Designing an antibody against an EthD family reductase

The target is an EthD family reductase from Arthrobacter yangruifuii.

Target sequence: MQTLVVLYGHPLDHDAFRHHFTTVHLPLARNIPGIRNYRHSHQLTGTEGTAPYFALFEADFDDERAMREAMTTAEGQLANADIPHFASGGVTVFTYRR

Starting antibody Fv, with each chain numbered sequentially: VH: QVQLVQSGAEVKKPGASVKVSCKASGYNFDDSWYSWVRQAPGQGLEWMGWIFPLLDHTNYAQKLQGRVTMTTDTSTSTAYMELRSLRSDDTAVYYCARTKNLRFIKFDLWGRGTLVTVSS VL: DIQMTQSPSSVSASVGDRVTITCRASQGISKHLAWYQQKPGKAPKLLIYAADKLQSGVPSRFSGSGSGTDFTLTISSLQPEDFATYYCQQGLGMKATFGGGTKVEIK

In silico complex, binder last:
């Protein structure tokens, strides 16, 4: 099991981020082939003040090959191309194996 | 050692294309973003775009859209930038630079640069 | 696109001087700003990121400040190796834009 993680930095407009993410981005991300499970949050809490990130998205794939193949599909490319439209605070992306 | 090694200087005529390579060593190639930044003689720095090998994803500066293509070869840990339909004002030093994430963009590792000269 | 205006374009200074360089964004960019040093014939070197965070290995005489539209790089006591051109770079929205540069010259 390979998990893709996207951490979103604090955007200029929190409400605009949440609206676009929920109504546009998540539908695009759900269409990516090979996703087994996904999860997200816009309610990140810092232990010493404001959380360093605003939002989190994670998606599970069978393995690294399945994940990389999914990203080359039209659905994967469309979802990735959408991120700059709402993520003014930028992204940090990494993967892990479970 | 951690480094970016770029291909050598190139001389081109207007209308030609150039492809510059940038080989990474000393770290995991796939989980960093690779930007290309150019500098015309006596001028400032101009960001051209980035490629992210892990997700096979690119983002180009708007003024270069349609003329630039960025690619990678994971098996050789190499990033490439191709600029087409060259003009004399494309004469510049072309740098590749790495950032580990796009939350606070910082280019913490740079190649030495590749001079591309476009002259008739 | 976000425009970055850097001032002054050049400054003449002596070793030991305090040097201040400013960068202004055409719109609010929060703390999405980095500072670079470039010497002739060399690639840029990262000094400051996230407006005020010192990159590892950079001397503490370099500091950054600001948020929103107005940003400052300060060299508290100029050293001989600090004569160079300095660039700011905004990084909002997963894109980058550089300022025009400030050349710090020996007086």
């Amino acid at each position: 099991m390979q998990t893709l993680v996207v951490l979103y930095g604090h955007p200029l407009d929190h409400d605009a981020f949440r609206h676009h993410f929920t109504t546009v981005h998540l539908p695009l991300a759900r269409n990516i082939p090979g996703i087994r499970n996904y999860r997200h949050s816009h309610q990140l809490t810092g232990t010493e003040g404001t959380a360093p990130y605003f939002a989190l998205f994670e998606a599970d794939f069978d393995d690294e090959r399945a994940m990389r193949e999914a990203m080359t599909t039209a659905e994967g490319q469309l979802a990735n191309a959408d991120i700059p439209h709402f993520a003014s605070g930028g992204v940090t992306v990494f993967t892990y194996r479970r | 050692q951690v480094q970016l090694v770029q291909s050598g200087a190139e001389v081109k005529k207007p209308g030609a294309s150039v492809k510059v390579s940038c080989k990474a060593s000393g770290y995991n190639f796939d989980d960093s973003w690779y930007s290309w930044v150019r500098q015309a003689p006596g001028q400032g720095l101009e960001w051209m775009g980035w490629i992210f090998p892990l997700l096979d994803h690119t983002n180009y500066a708007q003024k270069l859209q349609g003329r630039v293509t960025m690619t990678t070869d994971t098996s050789t840990s190499t990033a490439y930038m191709e600029l087409r339909s060259l003009r004399s004002d494309d004469t510049a030093v072309y740098y590749c630079a790495r950032t580990k994430n796009l939350r606070f963009i910082k280019f913490d590792l740079w190649g030495r640069g590749t001079l591309v000269t476009v002259s008739s | 696109d976000i425009q970055m205006t850097q001032s002054p374009s050049s400054v003449s200074a002596s070793v030991g001087d305090r040097v201040t360089i400013t960068c202004r964004a055409s719109q609010g960019i929060s703390k999405h700003l980095a500072w670079y040093q470039q010497k002739p014939g060399k690639a840029p070197k990262l000094l400051i990121y996230a407006a005020d965070k010192l990159q590892s290995g950079v001397p503490s005489r370099f500091s950054g400040s600001g948020s929103g539209t107005d940003f400052t790089l300060t060299i508290s006591s100029l050293q001989p190796e600090d004569f160079a051109t300095y660039y700011c770079q905004q990084g909002l929205g997963m894109k980058a834009t550089f300022g025009g540069g400030t050349k710090v010259e020996i007086k």

All structures and binding effects described here are computed predictions, not measurements.

Problem. What happens with heavy-chain F52→Y/L55→F in CDR-H2, together with light-chain L92→F in CDR-L3?

Solution. Predicted binding is much weaker, and the starting design remains the current lead. Originally, heavy-chain F52 rests on target V93, heavy-chain L55 on target L4 and M71, and light-chain L92 on target L12 and S88. With these side chains enlarged, the antibody cannot be placed reliably, and no single change can be blamed.

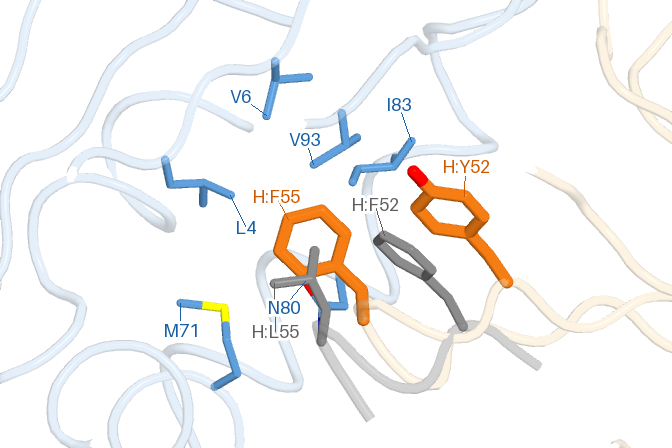
Heavy-chain F52→Y/L55→F near target L4, M71 and V93, with old side chains gray, new ones orange and target residues blue. Throughout, dashed lines are the polar contacts of just the one model drawn; the description keeps to bonds found in a majority of the models.

Problem. How does heavy-chain L55→V/D56→E in CDR-H2 fare alongside light-chain S30→Y in CDR-L1?

Solution. The predicted effect is strongly negative, so the changes are dropped. In the current lead, heavy-chain L55 has its nonpolar partners, the backbone of D56 hydrogen-bonds to target Q77, and light-chain S30 just grazes target L12. The variant's placement is too uncertain to show what is lost.

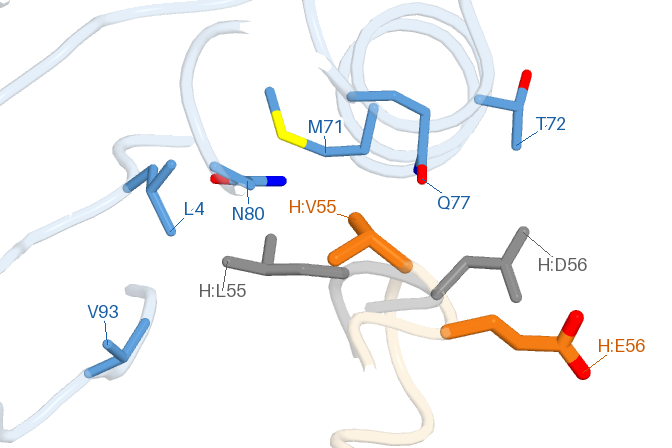
Heavy-chain L55→V/D56→E, laid onto the earlier design's pose, near target L4, M71 and Q77.

Problem. What does heavy-chain L55→F do alone?

Solution. Predicted affinity is higher, and this becomes the current lead. The phenylalanine still meets target L4 and M71, also reaches N80 and V93, and hydrogen-bonds through its backbone to Q77. The ring may cover this largely nonpolar patch more fully. Nearby, heavy-chain H57 switches its hydrogen bond from the backbone of target N80 to Q77.

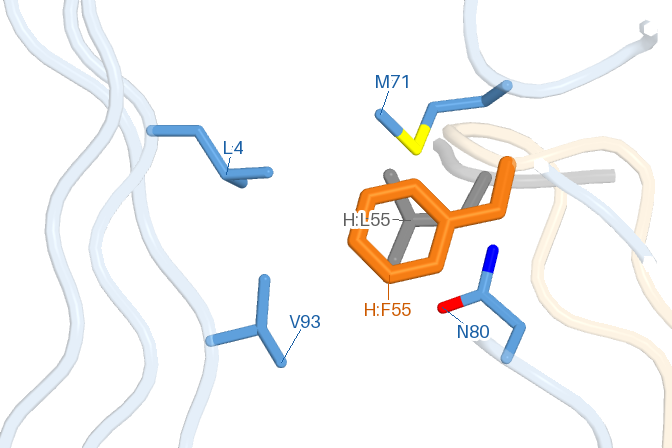
Heavy-chain L55→F with target L4, M71, N80 and V93.

Problem. Also in CDR-H2, what follows from heavy-chain H57→N?

Solution. Predicted binding is stronger, and the change is carried forward. Histidine hydrogen-bonds to target Q77 and lies against Q77, N80 and A81 on a helix, whereas asparagine only brushes Q77 and N80. Heavy-chain D30 adds packing against target R68, its salt-bridge partner, but the contacts do not clearly explain the gain.

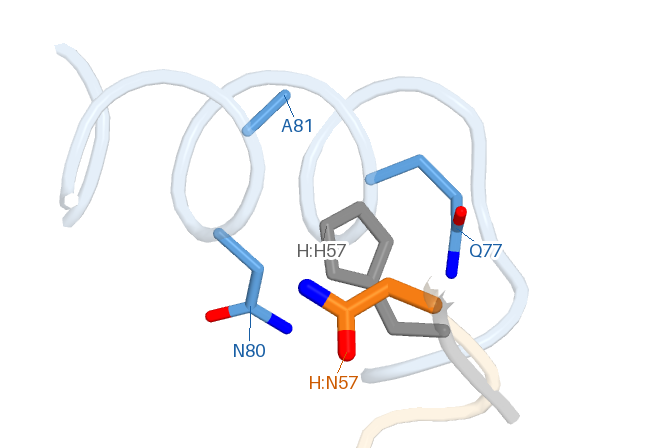
Heavy-chain H57→N beside target Q77, N80 and A81.

Problem. This step makes heavy-chain S32→Y/F55→L/N57→F, across CDR-H1 and CDR-H2. Which way does it go?

Solution. The predicted effect is positive, and all three changes enter the current lead. Heavy-chain F57 settles against target N80, I83 and P84, a plausible source of the gain because a phenyl ring suits isoleucine and proline. The restored L55 keeps target L4 and M71, gives up packing with N80 and V93, and moves its backbone hydrogen bond to N80. Heavy-chain L54 now meets target M67, while position 32 has no lasting contact before or after. The step does not separate these contributions.

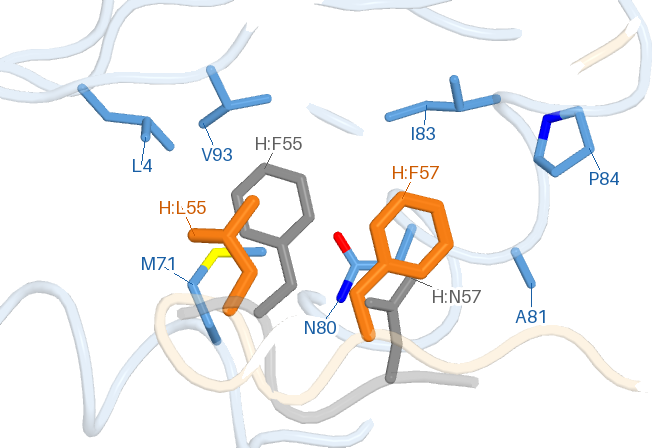
Heavy-chain F55→L/N57→F among target L4, M71, N80, I83 and P84.

Problem. In CDR-H3, heavy-chain R103→L replaces a charged side chain with a nonpolar one. What is the result?

Solution. Predicted affinity is about the same, so R103 stays. Arginine lies against target Y53 and hydrogen-bonds to the backbone of P52. Leucine loses that bond but touches target Y53, V91 and T92. Both pair their backbone with that of target V91, which may matter more than the side chain.

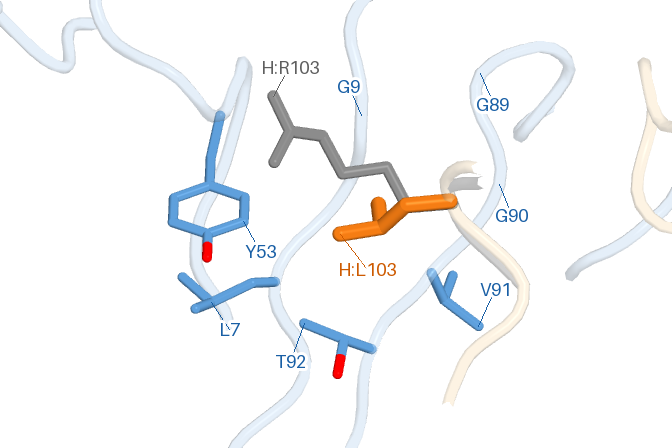
Heavy-chain R103→L near target Y53, V91 and T92.

Problem. What should we expect from heavy-chain W33→L in CDR-H1?

Solution. Predicted binding is weaker, and W33 is retained. Tryptophan covers V91 and V93 on a target strand, while leucine makes no consistent contact. Heavy-chain L55 and L102 pick up contacts with those valines, but apparently cannot replace the broad indole ring.

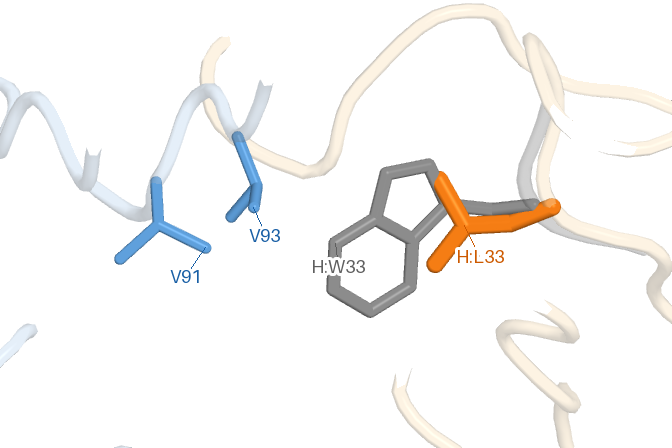
Heavy-chain W33→L with target V91 and V93.

Problem. How does the design respond to heavy-chain F52→P?

Solution. Predicted affinity is far lower, and the current lead stands. Phenylalanine sits against target V93, but the proline variant yields no dependable model of the complex. Proline removes the aromatic ring and restricts the backbone, so lost packing and a distorted CDR-H2 are both possible causes.

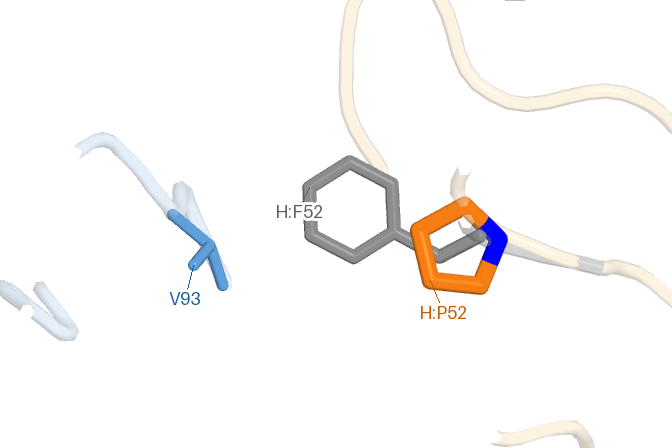
Heavy-chain F52→P beside target V93.

Problem. What comes of heavy-chain L55→Y?

Solution. This step has a negative predicted effect and is set aside. Tyrosine keeps target M71 and hydrogen-bonds to Q77 and N80, but loses leucine's contact with L4. Heavy-chain F57 also leaves target I83, and heavy-chain D56 loses its bond to target Q77. Since phenylalanine is accepted here in an earlier design, the hydroxyl may be what fits poorly, although the neighbouring residues differ too.

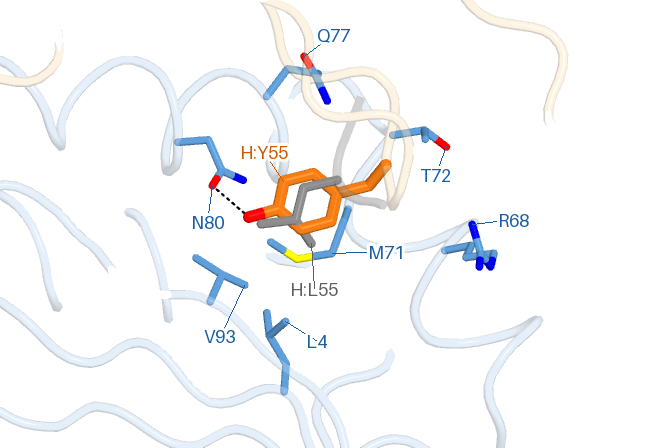
Heavy-chain L55→Y among target L4, M71, Q77 and N80.

Problem. What does heavy-chain R103→S do in CDR-H3?

Solution. Predicted binding is essentially unchanged, and the current lead is kept. Serine gives up target P52 and Y53 but forms hydrogen bonds with V91 and T92, and the backbone pairing with V91 persists. Its short-range polar contacts may offset what the longer arginine supplies.

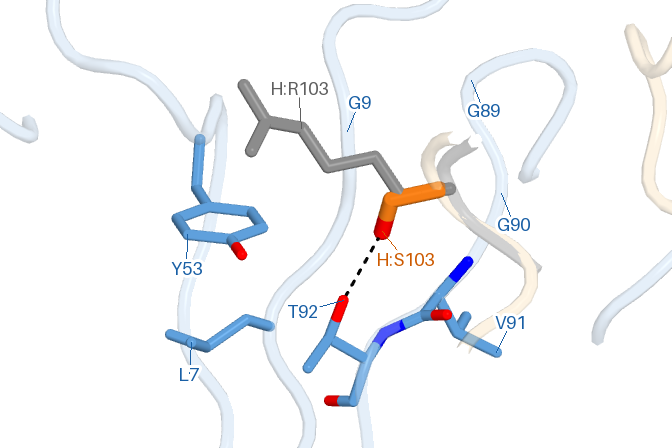
Heavy-chain R103→S near target Y53, V91 and T92.

Problem. Suppose heavy-chain L54→V/F57→Y in CDR-H2 is combined with light-chain G93→Y in CDR-L3. What then?

Solution. Predicted affinity is lower, and none of the changes is kept. Light-chain Y93 spreads over target H85 through S88. However, heavy-chain V54 only skims target M67, heavy-chain Y57 loses target I83 and P84, and the salt bridge from heavy-chain D30 to target R68 disappears. Those losses may outweigh the added surface, though the step isolates no cause.

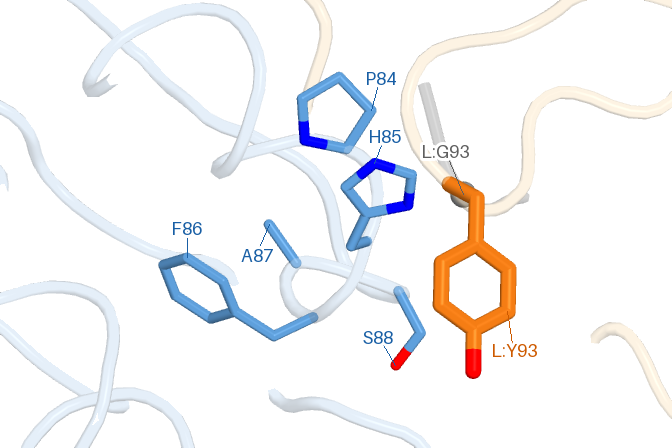
Light-chain G93→Y alongside target P84, H85, F86, A87 and S88.

Problem. At the same position, how does light-chain G93→E fare?

Solution. The predicted effect is about neutral, so glycine stays. Both residues make a backbone-to-backbone hydrogen bond with S88 in a target loop. Glutamate also leans against S88, which suggests room for a side chain but little reward for this one.

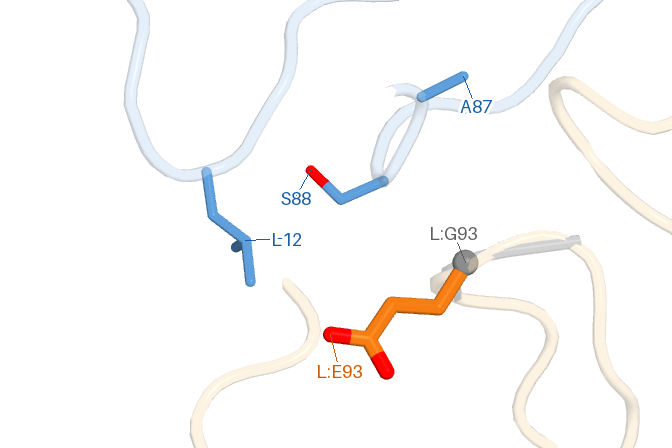
Light-chain G93→E near target L12, A87 and S88.

Problem. What happens with heavy-chain R103→Q?

Solution. Predicted affinity hardly moves, and the change is not adopted. Glutamine preserves arginine's contacts with target P52, Y53 and V91, touches G9 and hydrogen-bonds to T92. As with leucine and serine, the positive charge appears dispensable while the backbone pairing holds.

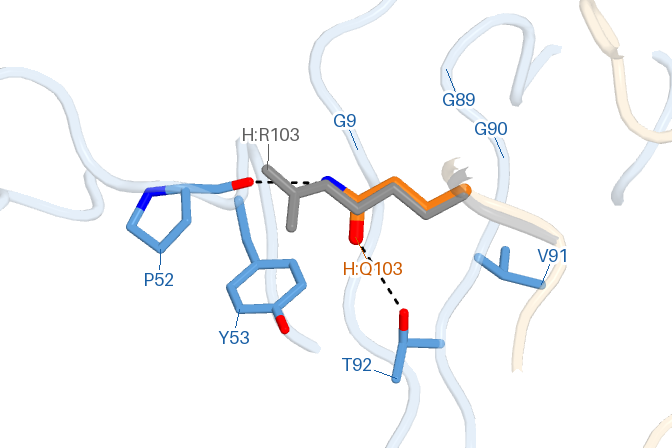
Heavy-chain R103→Q among target G9, P52, Y53, V91 and T92.

Problem. Nearby in CDR-H3, what is the effect of heavy-chain N101→V?

Solution. Binding is predicted to be weaker, so N101 remains. Asparagine and valine both lie against target T92, and the contacts leave the difference unexplained. A polar side chain may simply suit this spot better.

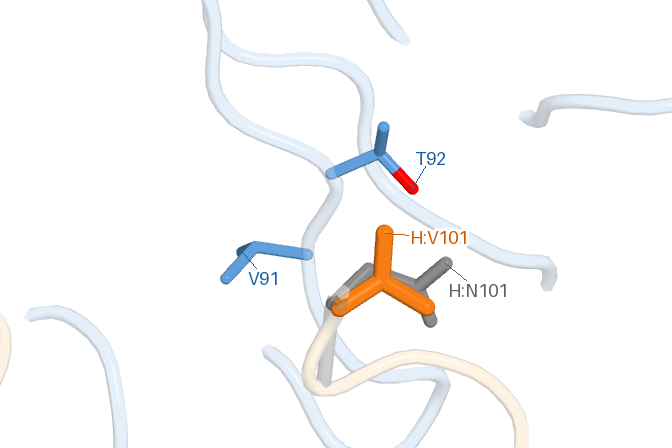
Heavy-chain N101→V beside target V91 and T92.

Problem. Where does heavy-chain D56→V/N101→T, with light-chain L92→M, leave the design?

Solution. Predicted binding is about level with the current lead, which is retained. Heavy-chain V56 keeps the backbone bond to target Q77, and light-chain M92 keeps target L12 and S88. Heavy-chain T101 still touches target T92 and adds hydrogen bonds to it and to the V91 backbone. Threonine resembles valine in shape but has a hydroxyl, so this fits a polar preference at 101, though the changes could offset one another.

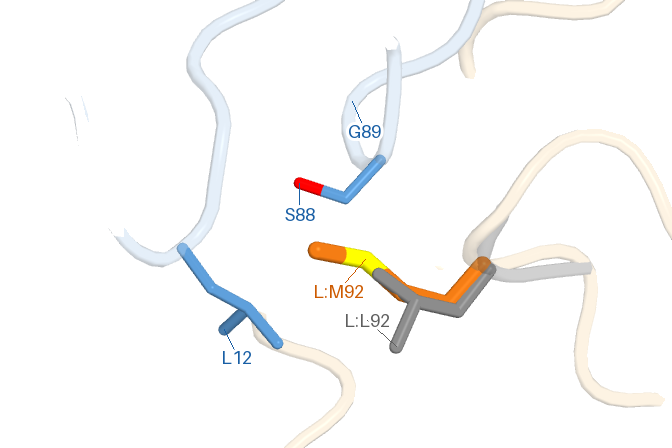
Light-chain L92→M with target L12, S88 and G89.

Problem. What follows from heavy-chain D56→G in CDR-H2?

Solution. The predicted effect is negative, and D56 stays. Glycine loses the backbone bond to target Q77. Its neighbours loosen as well: heavy-chain L55 loses its bond to target N80, and heavy-chain F57 parts from target I83 and P84. Since valine preserves the Q77 bond, added flexibility is a likelier cause than the missing charge.

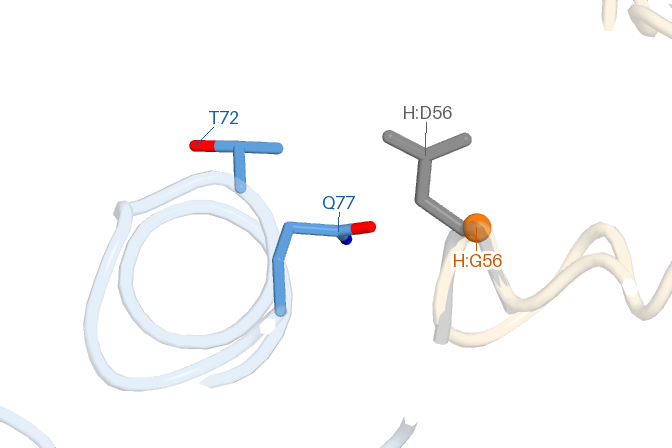
Heavy-chain D56→G near target T72 and Q77.

Problem. How does heavy-chain F57→Y behave on its own?

Solution. Predicted affinity is much the same, and F57 is kept. Tyrosine stays against target N80 and trades the I83 and P84 contacts for a hydrogen bond to the N80 backbone, while heavy-chain L55 loses its own bond to N80. The earlier combination containing this change therefore probably suffers from its other changes, or from their interplay.

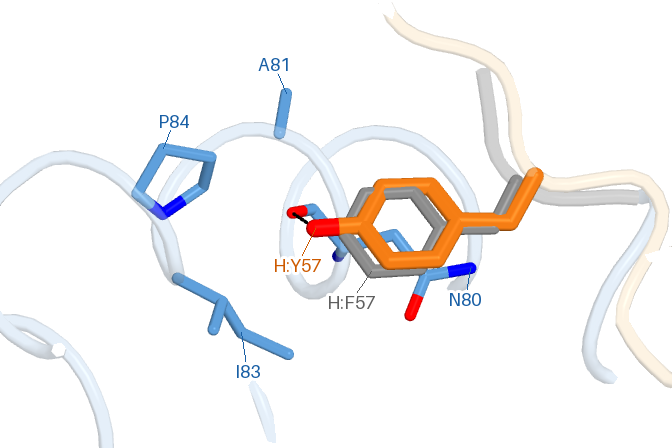
Heavy-chain F57→Y beside target N80, A81, I83 and P84.

The best design overall comes from the fifth step. It differs from the start by heavy-chain S32→Y/H57→F, and its predicted binding is much stronger, with a confidently modelled interface.

Final sequence: VH: QVQLVQSGAEVKKPGASVKVSCKASGYNFDDYWYSWVRQAPGQGLEWMGWIFPLLDFTNYAQKLQGRVTMTTDTSTSTAYMELRSLRSDDTAVYYCARTKNLRFIKFDLWGRGTLVTVSS VL: DIQMTQSPSSVSASVGDRVTITCRASQGISKHLAWYQQKPGKAPKLLIYAADKLQSGVPSRFSGSGSGTDFTLTISSLQPEDFATYYCQQGLGMKATFGGGTKVEIK

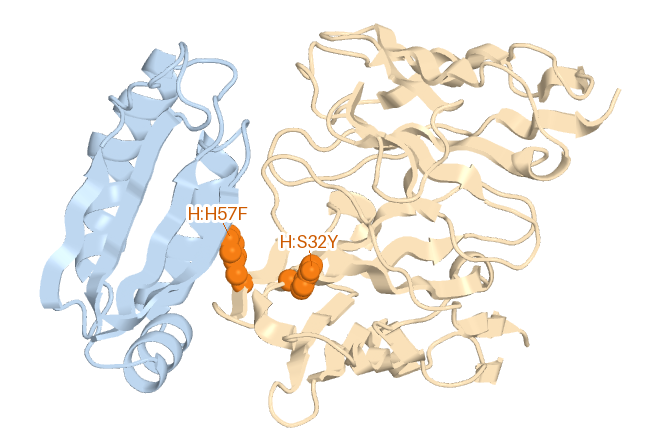
The whole final complex, with the target pale blue, the binder pale orange and the side chains that differ from the start as orange spheres.

What, then, does this target want from a binder? The predictions favor nonpolar coverage of its strands and adjoining helices. Heavy-chain W33 supplies a broad ring over target V91 and V93, with heavy-chain F52 also against V93. Heavy-chain 55 suits leucine or phenylalanine against target L4 and M71, and heavy-chain L54 meets target M67. At heavy-chain 57, beside target N80, phenylalanine and tyrosine do about equally well, although asparagine's gain over histidine shows that a ring is not the only route. The contribution of heavy-chain Y32 remains unknown.

The favored models also keep backbone hydrogen bonds from heavy-chain 102 and 103 to target V91, heavy-chain 56 to target Q77, and light-chain 93 to target S88. The side chain at heavy-chain 103 can vary widely, while 101 appears to prefer a small polar residue. The salt bridge from heavy-chain D30 to target R68 and the contact of light-chain M94 with target I83, P84 and V91 appear in both the starting and final designs, but neither is tested directly.

On the heavy chain, the predictions disfavor leucine at 33, proline at 52, tyrosine at 55, glycine at 56 and valine at 101. Extra contacts alone do not ensure higher predicted affinity, and preserving the aromatic coverage and the shape of CDR-H2 appears to matter more.